The target was a transcription-repair-coupling factor C-terminal domain-containing protein from Planctomycetota.

Target sequence: MLEDELNDLFGRICPEVQKLLELAEIRILASAAGMRAITLNGNDIVFSLEKDNSKKVIDIFAKAPGKLRIPDPLTAYIRLESKYLEPDTICAVLRKMLRKKG

Starting antibody Fv, with each chain numbered sequentially: VH: EVQLVESGGGLVQPGGSLRLSCAASGFTFSYLAMNWVRQAPGKGLEWVSYIKYGGNLKYYADSVKGRFTISRDNAKNSLYLQMNSLRAEDTAVYYCARDGTYDGGYITLYGLSYWGQGTLVTVSS VL: DIVMTQSPLSLPVTPGEPASISCRSSQSLQDSDGIHWLDWYLQKPGQSPQLLIYLASKRASGVPDRFSGSGSGTDFTLKISRVEAEDVGVYYCMQDQESTTFGQGTRLEIK

Structure prediction before any mutation:
Amino acid sequence: MLEDELNDLFGRICPEVQKLLELAEIRILASAAGMRAITLNGNDIVFSLEKDNSKKVIDIFAKAPGKLRIPDPLTAYIRLESKYLEPDTICAVLRKMLRKKG
Amino acid sequence: EVQLVESGGGLVQPGGSLRLSCAASGFTFSYLAMNWVRQAPGKGLEWVSYIKYGGNLKYYADSVKGRFTISRDNAKNSLYLQMNSLRAEDTAVYYCARDGTYDGGYITLYGLSYWGQGTLVTVSS
Amino acid sequence: DIVMTQSPLSLPVTPGEPASISCRSSQSLQDSDGIHWLDWYLQKPGQSPQLLIYLASKRASGVPDRFSGSGSGTDFTLKISRVEAEDVGVYYCMQDQESTTFGQGTRLEIK
Repeated sequence: MLEDELNDLFGRICPEVQKLLELAEIRILASAAGMRAITLNGNDIVFSLEKDNSKKVIDIFAKAPGKLRIPDPLTAYIRLESKYLEPDTICAVLRKMLRKKG
Repeated sequence: EVQLVESGGGLVQPGGSLRLSCAASGFTFSYLAMNWVRQAPGKGLEWVSYIKYGGNLKYYADSVKGRFTISRDNAKNSLYLQMNSLRAEDTAVYYCARDGTYDGGYITLYGLSYWGQGTLVTVSS
Repeated sequence: DIVMTQSPLSLPVTPGEPASISCRSSQSLQDSDGIHWLDWYLQKPGQSPQLLIYLASKRASGVPDRFSGSGSGTDFTLKISRVEAEDVGVYYCMQDQESTTFGQGTRLEIK
């Protein structure tokens, strides 16, 4: 894991750098899944897709803790339960879903 | 041809239980979320419950929380509603409705796009 | 829960004339991207409900173009440009912004 290599080389990574690495990982995983952008809108995580990847999105988010809506082929919404709305929890959910599915 | 066929309705006493079934055909059931919506005689529509396509996320109207359980079996293309501790106000026609559509590789997950014929539940002494 | 209020509750119409049904929500149904989580359903006599309009303005498959939806925020309208006999039934708006709720229905009848 890149984080482990950095820790071995330079000592303990400060919390700010660790957060940046987590966000960078999410961006890389999302891009691999065909997502151009991820934004927050109220209780929704909104995914902008480069192409119609609706079947892949369904597979990726089948077990996400939120209602998935795909109103058109280029846009997906996950309506999270309120207990998952904290920023670190949202990031953990995204990493888990995007890593696990692929 | 898309079909949703509800069954399991009937007459039951207050405090009793019933299990409703909805048999789906003509579409890929495992890609679409499902809902139960009810309509009391002479009244409007009331949403009851939602289940995600994978079956692991469920939502309920406050009026039925703790008493009703939604479930699905994607291998059997079936949706269920277990209703316990029934009350007179639960008397209604119960519809299953699919959330979204699937048309030859194009999937949307929004809108109650198809509804079954409904099954009547009567809760009466 | 978001309360959905329809008006009128009863709407007698002469065939060939336009009809308009209003739906108001207690909270905004608009997302930041301009999406409105508002649908319209028709229940014809003796039938199950059917989807007419989704996302405020998009017609469902097979719905004639005499039906149109408009509105934003808290105020939404379903219009029928020329009412036909087969349009008789009860019209419901439904919101999906926060917990699914229906309006109380508008009964459209031919005079």

All structures and effects on binding were computed, not measured, and reflect how a predictive model judged the interface.

The first step made two light-chain replacements, D to T at position 33 and D to S at position 96, and scored about level with the start. Light T33 packed against target Y77 and hydrogen-bonded to it, where the aspartate had only grazed it. Light S96 gave up salt bridges to target K67 and R69 and a backbone hydrogen bond to R69. Gain and loss may have cancelled, and the starting sequence remained the working design.

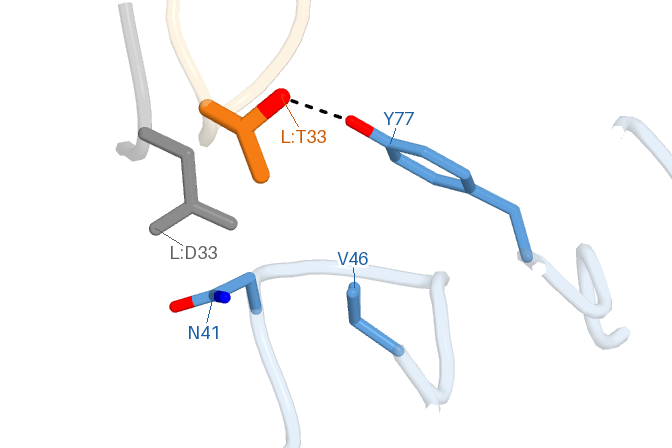
Light D to T at position 33, with the old side chain in gray, the new one in orange and target N41, V46 and Y77 in blue. Only one of the repeated predictions is pictured each time, with dashes for its possible hydrogen bonds; some don't hold up in repeat predictions, and the text doesn't count them.

Heavy Y to E at position 106, together with light D to N at position 31, was predicted to stabilize the complex. Heavy E106 kept the tyrosine's contact with target P73, although it brought a negative charge near target D52. Light N31 still rested against target N41, losing a hydrogen bond there but removing a negative charge from beside target D44. Relief of that repulsion was a plausible cause, though it was not tested alone. Both replacements entered the working design.

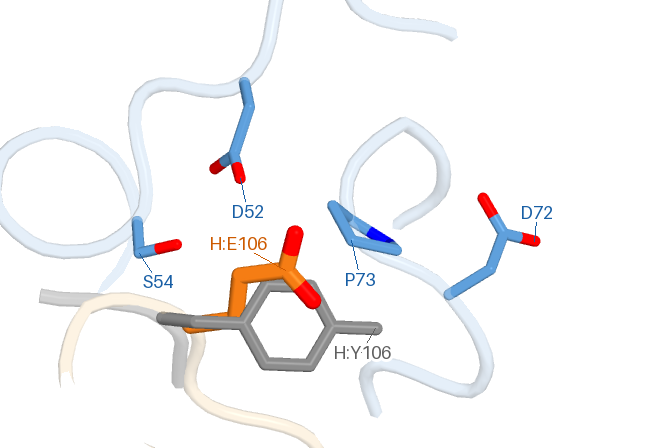
Heavy Y to E at position 106, with target D52, S54, D72 and P73.

Pairing heavy Y to W at position 53 with light N to T at position 31 was computed to be unfavorable. Heavy Y53 had lain against target I58, A62 and L68, hydrogen-bonding to the backbone of I58 and A62. Tryptophan added contact with target F61 but lost the bond to A62, while light T31 made only faint contact with target N41. The larger ring may have been a poor trade for the tyrosine hydroxyl. Neither replacement was kept.

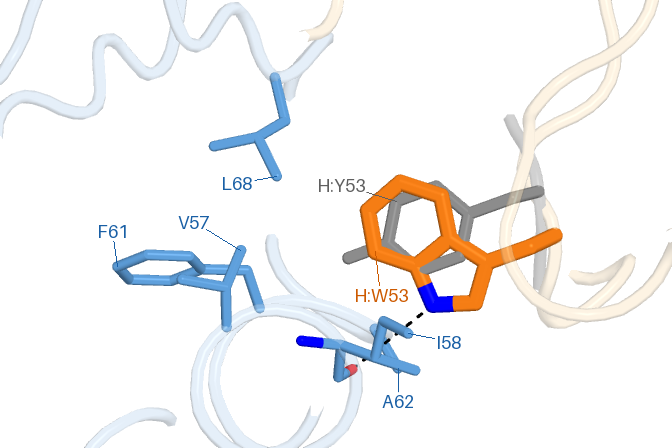
Heavy Y to W at position 53, with target V57, I58, F61, A62 and L68.

Heavy L to F at position 109 left the predicted stability essentially unchanged. Both residues packed along target L68, R69 and I70 and formed a main-chain hydrogen bond with I70, an interaction that needs no particular side chain. The ring reached no new partner, and leucine stayed.

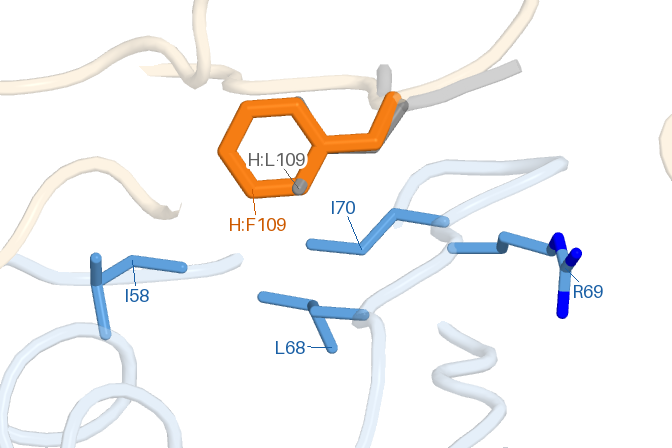
Heavy L to F at position 109, with target I58, L68, R69 and I70.

The next step, heavy T to L at position 108 with light D to N at position 33, scored above the working design. Heavy T108 had only skimmed target I70, P71 and D72, whereas leucine settled against D72 and P73. Light D33 had hydrogen-bonded to target Y77 in the working design, and asparagine sat more loosely there. A longer nonpolar side chain probably covered the proline better, but removing the aspartate's charge could also have helped. Both were carried forward.

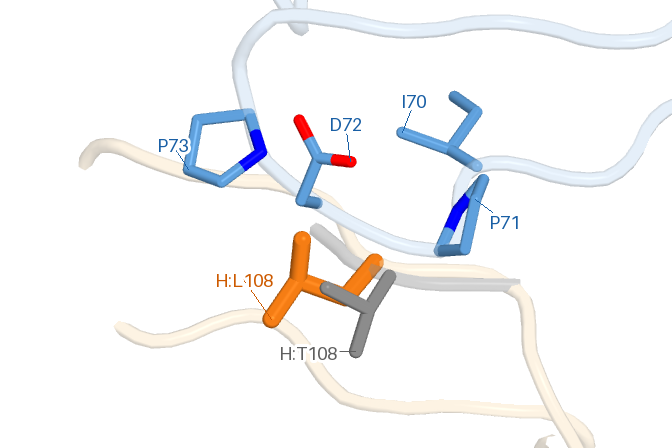
Heavy T to L at position 108, with target I70, P71, D72 and P73.

In the light chain, D to I at position 96 and T to N at position 100 were together predicted to destabilize the complex. Light I96 packed against target R69 and kept the backbone hydrogen bond to it, but the salt bridges to K67 and R69 disappeared. Light N100 gained a hydrogen bond to target K67, and light W37 came away from target P71. Serine had earlier shed the same salt bridges without a net penalty, so the cost may have come from a hydrophobic group among basic residues, or from light N100. The pair was dropped.

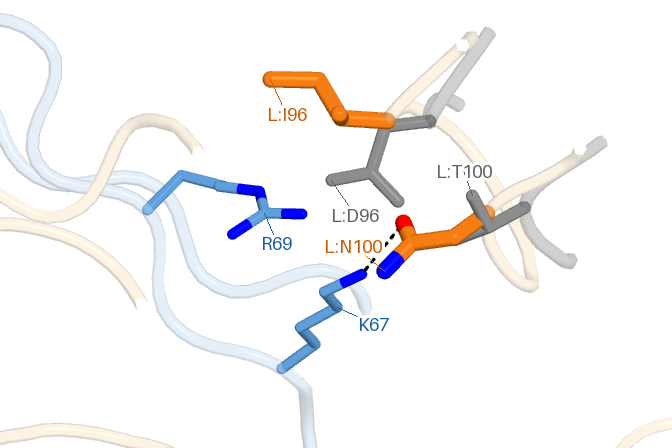
Light D to I at position 96 and T to N at position 100, with target K67 and R69.

Heavy Y to F at position 110, combined with light N to T at position 31, was computed to be neutral and was not adopted. Either ring merely brushed target I70, and either light-chain residue only grazed target N41. The tolerance of light T31 here suggested that heavy W53 had been the costlier half of their earlier pairing.

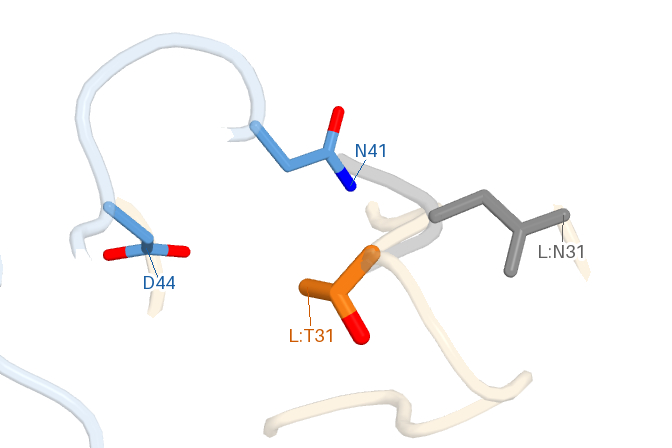
Light N to T at position 31, with target N41 and D44.

With heavy Y to R at position 50, the variant scored far below the working design. The tyrosine had packed against target K67, and arginine put a positive charge beside that lysine. Heavy Y53, heavy L57 and light W37 also lost their packing with target L68, G66 and P71, respectively. Repulsion and the loosened packing probably outweighed the hydrogen bonds gained elsewhere, and tyrosine was retained.

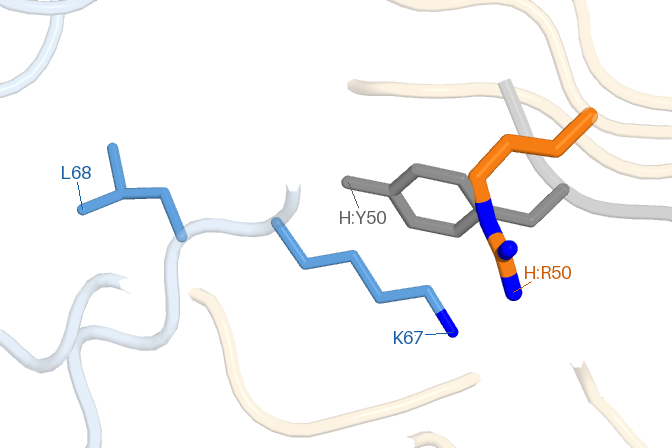
Heavy Y to R at position 50, with target K67 and L68.

Replacing heavy Y with S at position 31 and light Y with F at position 54 made no appreciable predicted difference. Serine lost the tyrosine's contact with target K55, which apparently contributed little. Light position 54, in the framework, had no consistent target contact with either ring. The working design was unchanged.

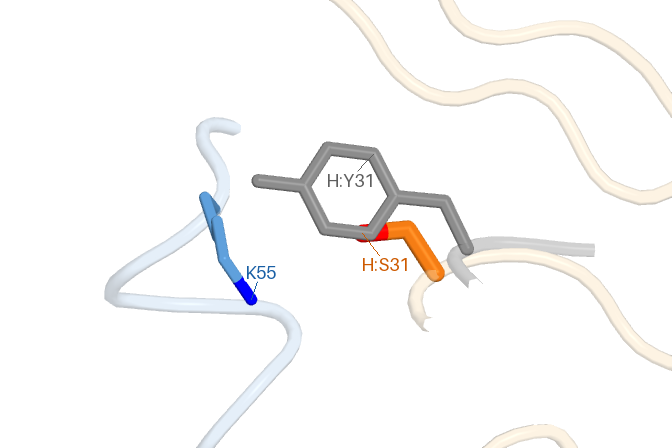
Heavy Y to S at position 31, with target K55.

The reversion of heavy E to Y at position 106 scored on a par with the working design. Tyrosine preserved the packing against target D52 and P73 and exchanged a like-charge approach to D52 for a hydrogen bond, while contacts elsewhere were both gained and lost. This indifference pointed to light N31 as the likelier source of the earlier joint gain. Glutamate remained in place.

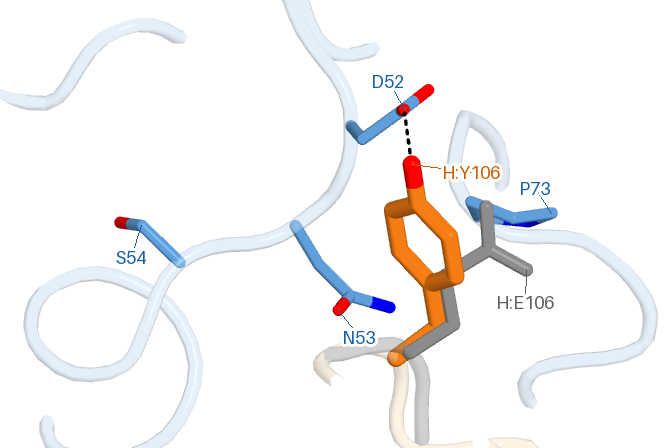
Heavy E to Y at position 106, with target D52, N53, S54 and P73.

Light N to S at position 33 and light L to W at position 55 were computed to be strongly unfavorable as a pair. Serine lost weak contacts with target N41, V46 and Y77, while tryptophan kept the leucine's contact with target P71 and extended to Y77. The bulky ring may have fitted poorly, but the contacts did not explain so large a drop. Both were discarded.

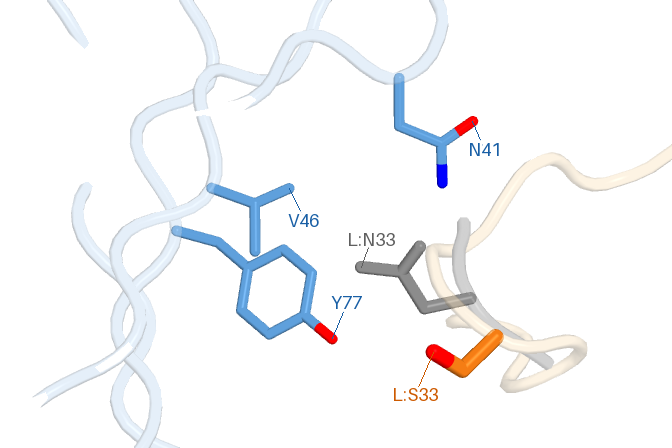
Light N to S at position 33, with target N41, V46 and Y77.

Light S to K at position 99 was predicted neither to stabilize nor to destabilize the complex. Neither side chain engaged the target consistently, and the contacts that appeared at heavy E106 and L109 brought no evident benefit. Serine was kept.

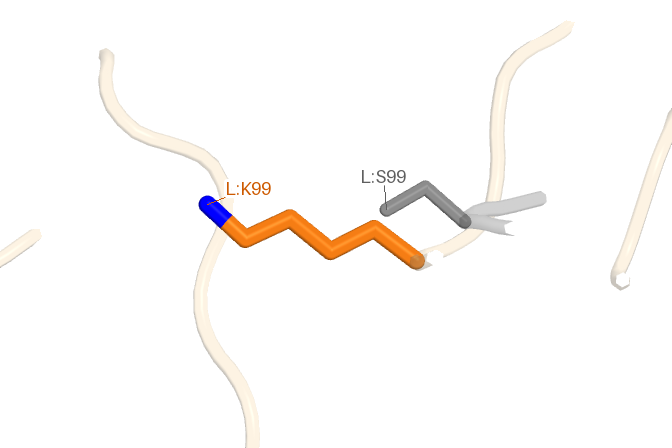
Light S to K at position 99, with no target residue near enough to be drawn.

Heavy Y to V at position 110 was computed to be favorable. Tyrosine had hovered at the edge of target I70 and P71, whereas valine packed directly against P71. Heavy E106 also gained hydrogen bonds to the backbone of target N53 and S54, and heavy Y31 reached target I58. The compact side chain may have let the loop sit closer than either aromatic ring allowed. Valine joined the working design.

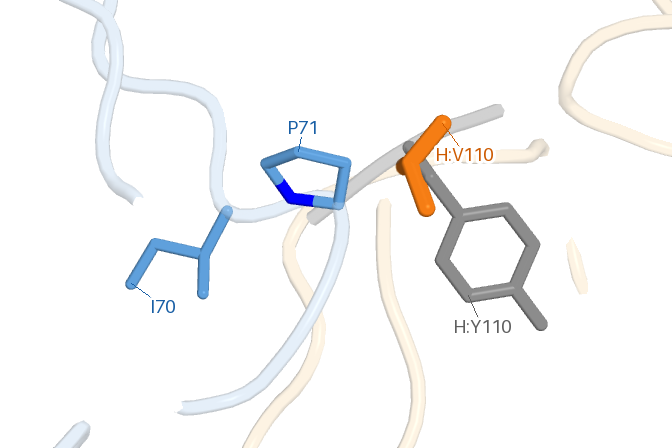
Heavy Y to V at position 110, with target I70 and P71.

A step combining heavy L to I at position 109 with light D to S at position 96 scored about the same as the working design. Isoleucine lost contact with target I58 but held the packing and main-chain bond along target L68 to I70. Light S96 traded the salt bridge with target K67 for a side-chain hydrogen bond to R69, which suggested that a small polar residue could stand in for aspartate. Neither was taken forward.

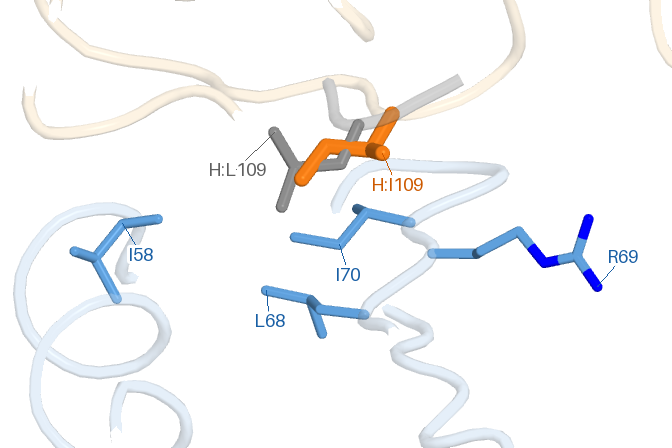
Heavy L to I at position 109, with target I58, L68, R69 and I70.

Two heavy-chain replacements, L to Y at position 57 and L to Q at position 109, were predicted to destabilize the complex. At heavy position 57, packing shifted from target G66 and K67 to A64 and P65. Heavy Q109 kept the main-chain bond but lost target I58, and heavy E106 lost its packing against target D52 and its bonds to the backbone of N53 and S54. Isoleucine had also lost target I58 without a net cost, so glutamine's polarity or the shifted packing was a likelier cause. The pair was rejected.

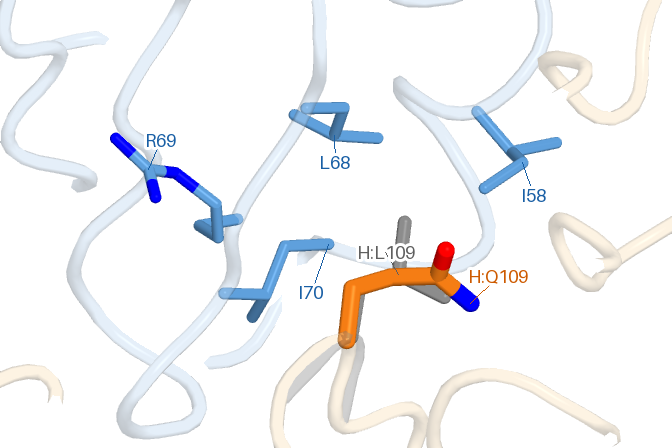
Heavy L to Q at position 109, with target I58, L68, R69 and I70.

The best design carried heavy E106, L108 and V110 with light N31 and N33. It scored far above the start, and its interface was predicted with confidence.

Final sequence: VH: EVQLVESGGGLVQPGGSLRLSCAASGFTFSYLAMNWVRQAPGKGLEWVSYIKYGGNLKYYADSVKGRFTISRDNAKNSLYLQMNSLRAEDTAVYYCARDGTYDGGEILLVGLSYWGQGTLVTVSS VL: DIVMTQSPLSLPVTPGEPASISCRSSQSLQNSNGIHWLDWYLQKPGQSPQLLIYLASKRASGVPDRFSGSGSGTDFTLKISRVEAEDVGVYYCMQDQESTTFGQGTRLEIK

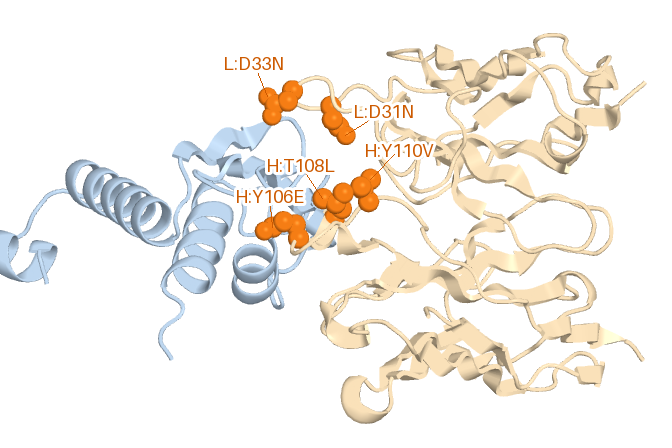
The whole final complex, with the target in pale blue, the binder in pale orange and side chains that differ from the start as orange spheres.

Overall, the predictions favored aliphatic side chains at heavy positions 108 and 110 against target P71 to P73, and a hydrophobic residue at heavy 109, whose backbone paired with target I70. Heavy K52 and Y53 supplied hydrogen bonds to the target backbone between I58 and G66, heavy Y50 and L57 covered target K67, and light W37 and L55 met target P71. Neutral polar residues suited light 31 and 33, and aspartate or serine suited light 96 beside target K67 and R69. Heavy 31 and 106 and light 54 and 99 tolerated the alternatives tried. The clearest thing to avoid was a positive charge at heavy 50, next to target K67. On the weaker evidence of paired replacements, the predictions also disfavored tryptophan at heavy 53 or light 55, tyrosine at heavy 57, glutamine at heavy 109 and isoleucine at light 96.